Side-chain changes in an antibody Fv designed against a DUF2188 domain-containing protein

The target was a bacterial DUF2188 domain-containing protein, possibly represented by a single domain. Its site spanned several strands, their adjoining loops and the start of a helix, presenting basic side chains, exposed prolines and a glutamate.

Target sequence: MKRDQHVMPHPKGGYQVKAAGATRATKRFATQKEAIAEGRRIAKNQKTELVIHNKEGQIREKDSYGHDPFPPRG

Starting Fv: VH: QVQLVQSGAEVKKPGASVKVSCKASGYTFTNHSINWVRQATGQGLEWMGWMFPGDVMTGYAQKFQGRVTMTRNTSISTAYMELSSLRSEDTAVYYCARLSWEYSRGPINYMDVWGQGTTVTVSS VL: QSVLTQPPSVSAAPGQKVTISCSGSSSNLGYNGVYWYQQLPGTAPKLLIYSNNLRASGIPDRFSGSKSGTSATLGITGLQTGDEADYYCGTYDDDNGDGMVFGGGTKLTVL

All structures and outcomes were computational predictions, not measurements. Numbering ran sequentially along each chain, and binder residues are labelled heavy or light. Each trial modified the incumbent, the best design up to that point.

Trial 1. With light p.Tyr31Asp + p.Ser51Phe, the binder was predicted to grip the target far more loosely than the incumbent did. Light Tyr31, in CDR-L1, had hydrogen-bonded to target Gln32 and engaged target Asn54 and Arg60 through packing and backbone hydrogen bonds. Light Ser51, in CDR-L2, had only grazed target Glu56. The variant could not be placed reliably, and either the lost ring or the added bulk may have been responsible.

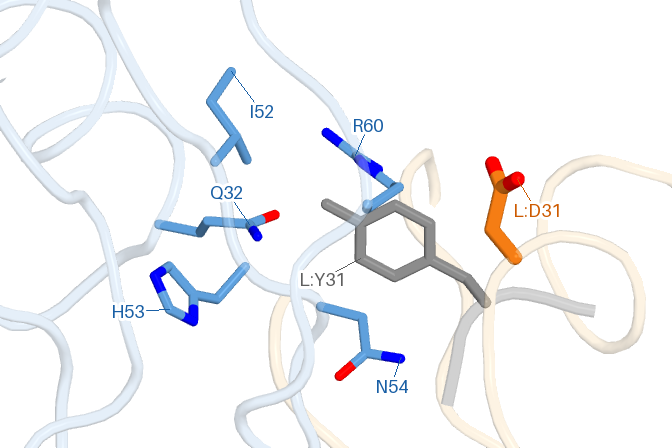
Light p.Tyr31Asp near target Gln32, Asn54 and Arg60, with the old side chain gray, the new one orange and target residues blue. The close-ups each come from a single predicted structure, whose polar contacts are dashed; the text follows the consensus of the predictions, so the two can differ.

Trial 2. Introducing light p.Tyr35Pro + p.Tyr92Phe greatly decreased predicted affinity. Light Tyr35, in CDR-L1, had hydrogen-bonded to target Glu56, while light Tyr92, in CDR-L3, had rested against target Lys55. No dependable model of the new complex emerged. Both changes removed a hydroxyl, and proline might also have distorted the backbone.

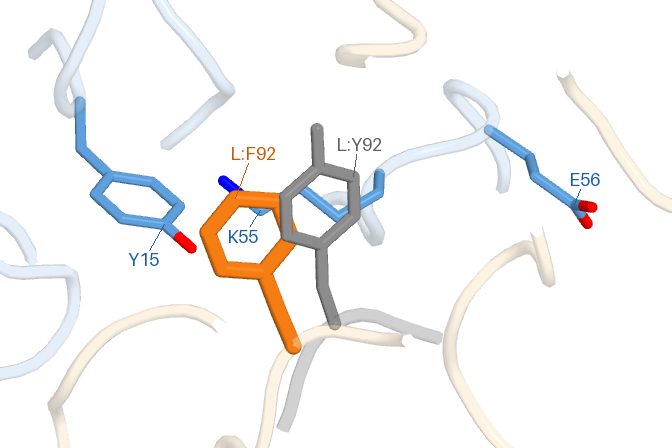
Light p.Tyr92Phe with target Tyr15, Lys55 and Glu56.

Trial 3. Binding was modelled for light p.Gly33Lys, which hurt it severely. This CDR-L1 glycine had made a backbone hydrogen bond to target Glu56. Although lysine could in principle pair with glutamate, the variant's position remained uncertain. The close backbone approach may have left no room for a long side chain.

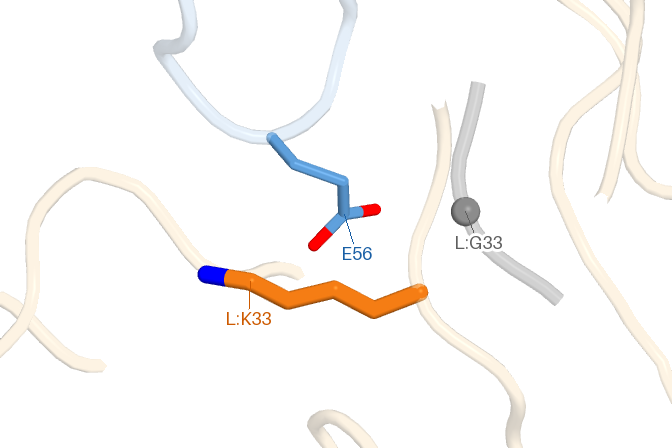
Light p.Gly33Lys with target Glu56.

Trial 4. Predicted binding, given heavy p.Trp50Tyr, dropped sharply. Heavy Trp50, in CDR-H2, had lain across target Gly13, Gly14 and Ala30, and the tyrosine's contacts could not be established. Such small residues leave the backbone accessible to a flat ring, and the broad indole probably covered this surface better than a smaller phenol could.

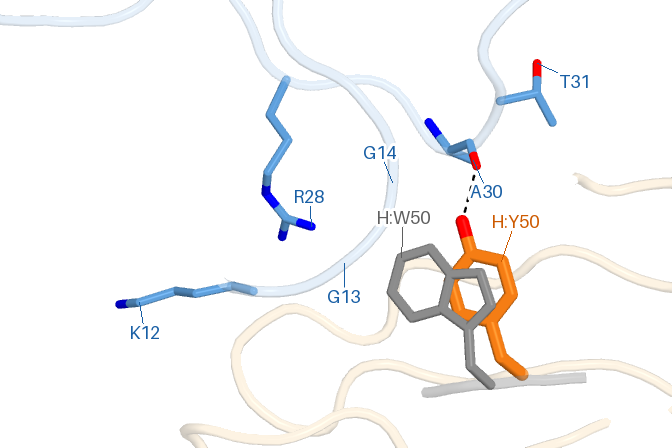
Heavy p.Trp50Tyr with target Gly13, Gly14 and Ala30.

Trial 5. Once light p.Tyr35Ile + p.Tyr92Phe was made, the binder was expected to hold the target much more loosely than the incumbent did. Isoleucine could not reproduce the hydrogen bond from light Tyr35 to target Glu56, whereas phenylalanine retained a ring that might still meet target Lys55. No reliable arrangement was found. Proline alone thus seemed unlikely to explain trial 2, although neither trial separated the roles of the tyrosines.

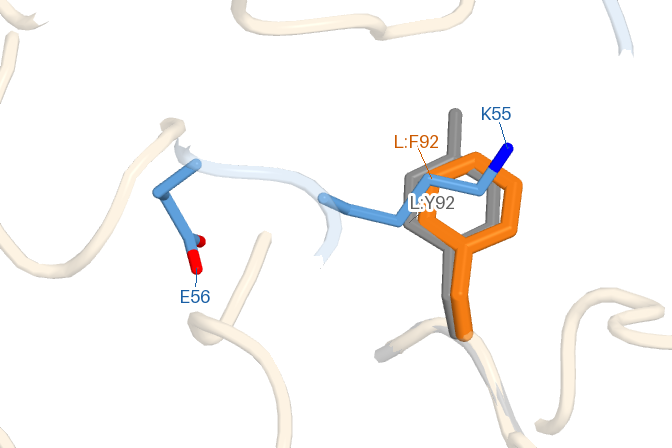
Light p.Tyr92Phe with target Lys55 and Glu56.

Trial 6. Introducing heavy p.Ser33Ile + light p.Asn32Pro greatly lowered computed affinity. Heavy Ser33, in CDR-H1, had made marginal contact with target Lys12. Light Asn32, in CDR-L1, had leaned on target Lys55 and hydrogen-bonded to its backbone. The new interface was unresolved, but proline lacks a hydrogen-bond donor, and isoleucine may have crowded the target loop.

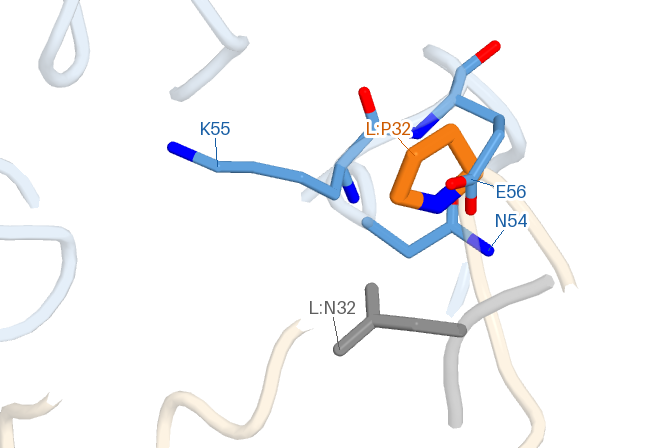
Light p.Asn32Pro, superimposed on the earlier design's pose, with target Asn54, Lys55 and Glu56.

Trial 7. Binding was evaluated for light p.Tyr92Ser, which was predicted to hurt it. Serine still contacted target Lys55, as tyrosine had, but heavy Ile108 in CDR-H3 lost its packing against target Glu56. The aromatic ring plausibly offered more surface to the lysine's aliphatic stem and helped support the neighbouring loop.

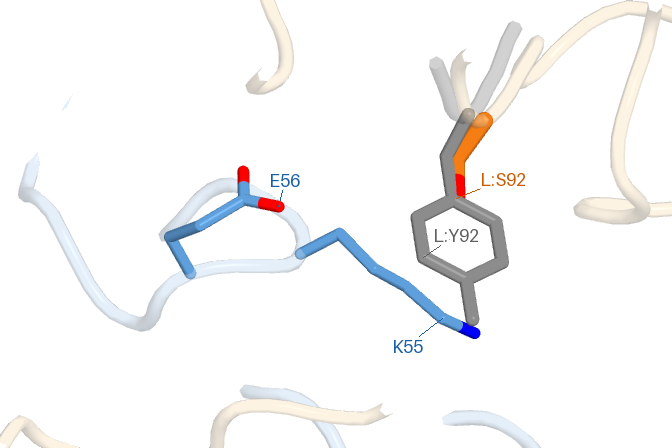
Light p.Tyr92Ser with target Lys55 and Glu56.

Trial 8. Modelled binding, given heavy p.Phe52Pro + light p.Tyr31Met, fell steeply. Heavy Phe52, in CDR-H2, had pressed against target Lys12, and light Tyr31 had engaged target Gln32, Asn54 and Arg60. The variant had no trustworthy placement. Methionine lacked the tyrosine's ring and hydroxyl, and proline may have reshaped CDR-H2, so either could have contributed.

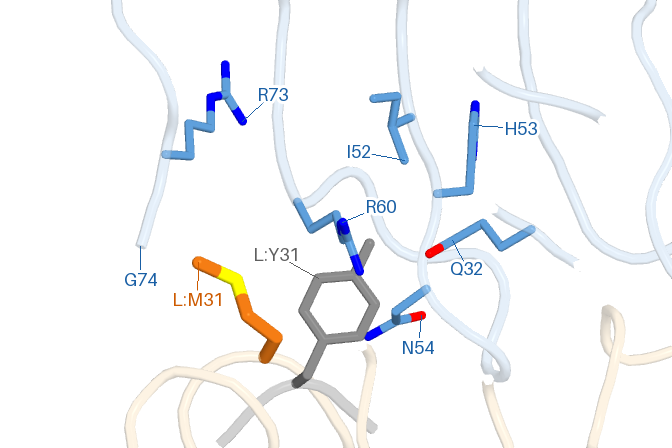
Light p.Tyr31Met with target Gln32, Asn54 and Arg60.

Trial 9. With heavy p.Phe52Trp + p.Met57Trp in place, the predicted grip was far looser than the incumbent's. Heavy Phe52 had contacted target Lys12, and heavy Met57, also in CDR-H2, had fitted against target Arg28 and Phe29. The larger, rigid indoles may have overfilled this region, although the model was too uncertain to show it.

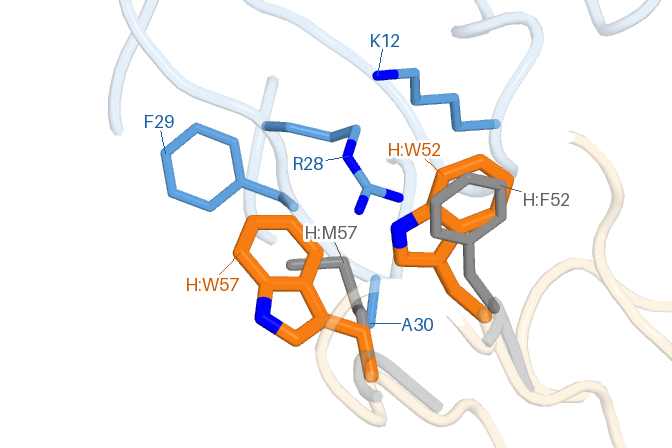
Heavy p.Phe52Trp + p.Met57Trp, superimposed on the earlier design's pose, with target Lys12, Arg28 and Phe29.

Trial 10. Introducing heavy p.Asp55Glu decreased predicted affinity. Heavy Asp55, in CDR-H2, had formed a salt bridge with target Arg28, and no contacts could be confidently assigned to the glutamate. Because the charge was conserved, the result suggested that side-chain length and carboxylate placement mattered here.

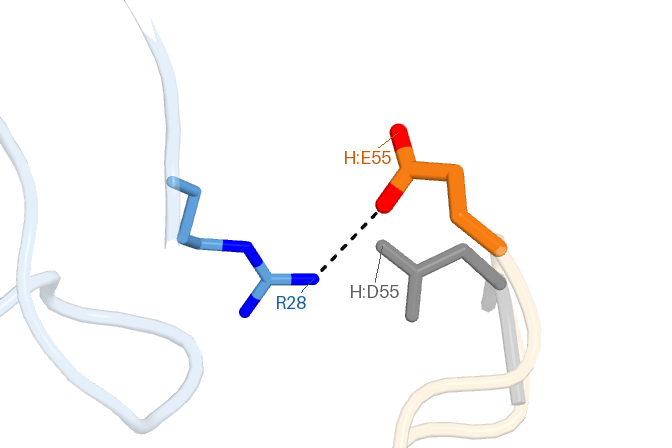
Heavy p.Asp55Glu with target Arg28.

Trial 11. Binding was computed for heavy p.Trp50Leu + light p.Asp98Thr, which hurt it greatly. Heavy Trp50 had covered target Gly13, Gly14 and Ala30. Light Asp98, in CDR-L3, had sat against target Tyr15, Thr31 and Gln32, hydrogen-bonding to the backbone of the last. The new geometry was undetermined. Loss of the indole was a likely contributor in view of trial 4, but threonine may have added to the cost.

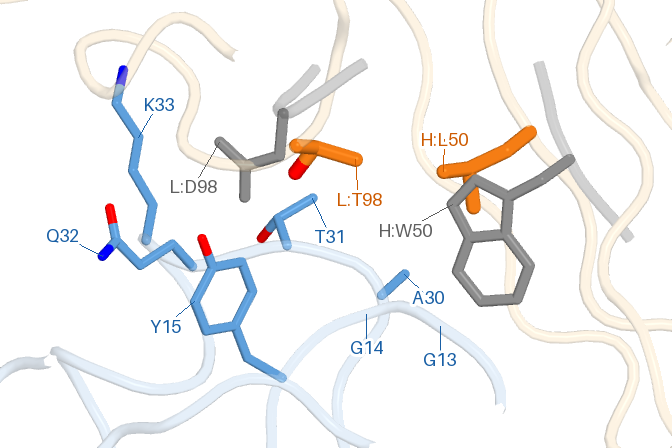
Heavy p.Trp50Leu + light p.Asp98Thr with target Gly13, Gly14, Tyr15, Ala30 and Gln32.

Trial 12. Expected binding, given light p.Tyr31Glu + p.Tyr92Lys, dropped heavily. Light Tyr31 had met target Gln32, Asn54 and Arg60, and light Tyr92 had met target Lys55. Their charged replacements yielded no credible complex. The new lysine may have repelled target Lys55, and any attraction between glutamate and target Arg60 apparently did not compensate.

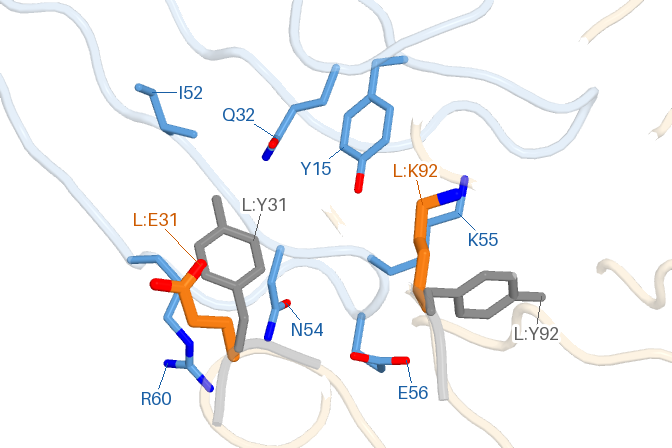
Light p.Tyr31Glu + p.Tyr92Lys, superimposed on the earlier design's pose, with target Gln32, Asn54, Lys55 and Arg60.

Trial 13. Once heavy p.Trp101Tyr was made, the binder was predicted to grip about as tightly as the incumbent. Both the old and new CDR-H3 side chains lay against target Pro11, suggesting that either aromatic face suited the proline ring. The change was not retained.

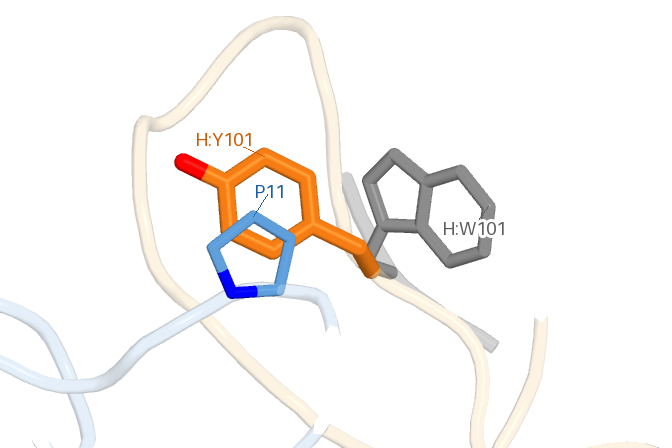
Heavy p.Trp101Tyr with target Pro11.

Trial 14. Introducing heavy p.Phe52Asp greatly increased predicted affinity. Phenylalanine had simply packed against target Lys12, whereas aspartate kept that contact and formed salt bridges with target Lys12 and Arg28. Target Lys12 also gained a backbone hydrogen bond from heavy Thr30 and packing from heavy Leu99. A compact carboxylate appeared to complement this basic patch better than a neutral ring. The variant became the incumbent.

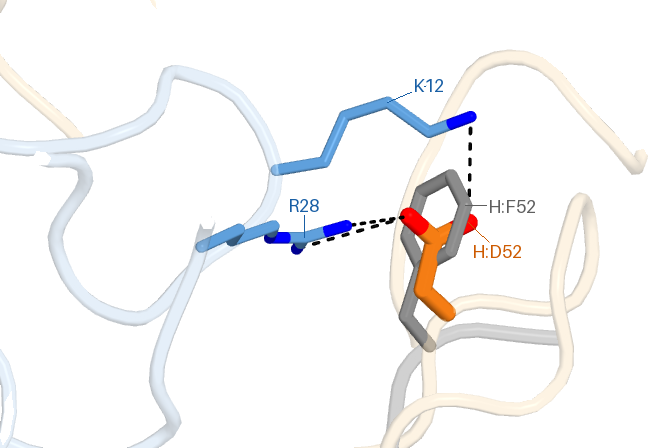
Heavy p.Phe52Asp with target Lys12 and Arg28.

Trial 15. Binding was modelled for heavy p.Ser33Val + p.Asp55Asn, which impaired it severely. In the incumbent, heavy Ser33 hydrogen-bonded to the backbone of target Lys12, and heavy Asp55 formed a salt bridge with target Arg28. Valine merely brushed target Lys12, Gly13 and Arg28, and asparagine scarcely reached that arginine. Heavy Asp52 lost its salt bridge and packing with target Lys12, and heavy Leu99 its packing there, although heavy Met57 gained contact with target Ala30. The changes probably disrupted a shared polar network, but their separate effects were unknown.

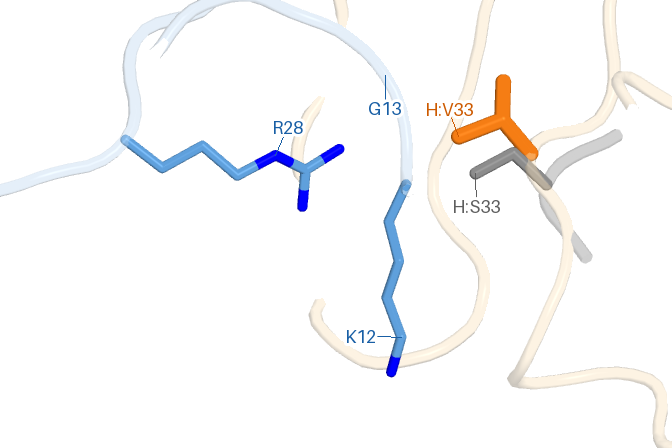
Heavy p.Ser33Val with target Lys12, Gly13 and Arg28.

Trial 16. Predicted binding, given heavy p.Pro107Thr + light p.Asp94Thr, rose. Heavy Pro107, in CDR-H3, had rested on target Pro9, and threonine extended that packing to target Pro11. Light residue 94, in CDR-L3, stayed peripheral, skimming target Gln32 and now also Lys33. Packing was lost between heavy Trp50 and target Gly14, heavy Ile108 and target Glu56, and light Asp98 and target Thr31. Wider coverage of the prolines may have helped, but the contacts did not clearly explain the gain, and neither change was tested alone. Both were carried forward.

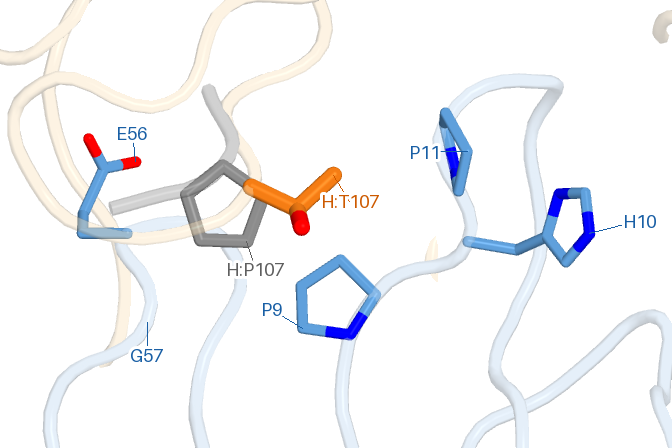
Heavy p.Pro107Thr with target Pro9, His10 and Pro11.

Trial 17. With heavy p.Asp52Trp, the binder was expected to grip far more loosely than the incumbent. Tryptophan lay against target Lys12 and Arg28 but could not replace the aspartate's salt bridges. Heavy Thr30 and Leu99 lost their contacts with target Lys12, as did heavy Trp50 with target Arg28. Packing returned between heavy Trp50 and target Gly14 and between heavy Ile108 and target Glu56, without offsetting the loss. Charge therefore seemed more valuable than bulk here, and the incumbent was kept.

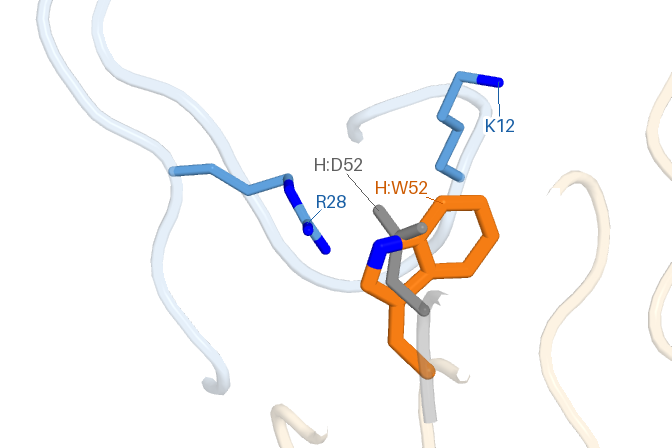
Heavy p.Asp52Trp with target Lys12 and Arg28.

The best design overall came from trial 16 and carried heavy p.Phe52Asp + heavy p.Pro107Thr + light p.Asp94Thr. Its interface was confidently modelled, and it was predicted to bind far better than the starting Fv.

Final Fv: VH: QVQLVQSGAEVKKPGASVKVSCKASGYTFTNHSINWVRQATGQGLEWMGWMDPGDVMTGYAQKFQGRVTMTRNTSISTAYMELSSLRSEDTAVYYCARLSWEYSRGTINYMDVWGQGTTVTVSS VL: QSVLTQPPSVSAAPGQKVTISCSGSSSNLGYNGVYWYQQLPGTAPKLLIYSNNLRASGIPDRFSGSKSGTSATLGITGLQTGDEADYYCGTYDTDNGDGMVFGGGTKLTVL

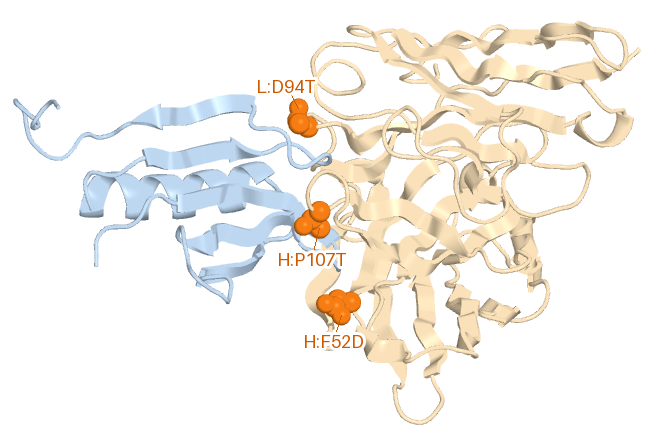
The final complex, with the target pale blue, the binder pale orange and side chains differing from the start as orange spheres.

The predictions favored, most clearly, short acidic side chains at heavy 52 and 55, facing the basic patch of target Lys12 and Arg28, with heavy Ser33 bonding to the nearby backbone. They preferred tryptophan at heavy 50 over target Gly13 and Ala30, but accepted tryptophan or tyrosine at heavy 101 against target Pro11. Threonines at heavy 107 and light 94 were favored as a pair. In the light chain, they supported glycine at 33 beside target Glu56 and tyrosine at 92 against target Lys55. Light Tyr31, Asn32 and Asp98 and heavy Met57 also carried the interface and appeared worth keeping, although they were changed only in combinations. The same caveat applied to light Tyr35 and Ser51, which hydrogen-bonded to target Glu56 in the starting and final models, respectively. The predictions disfavored aromatic bulk at heavy 52, a longer acid at heavy 55, lysine at light 33, smaller side chains at heavy 50 or light 92, and every combination that introduced proline.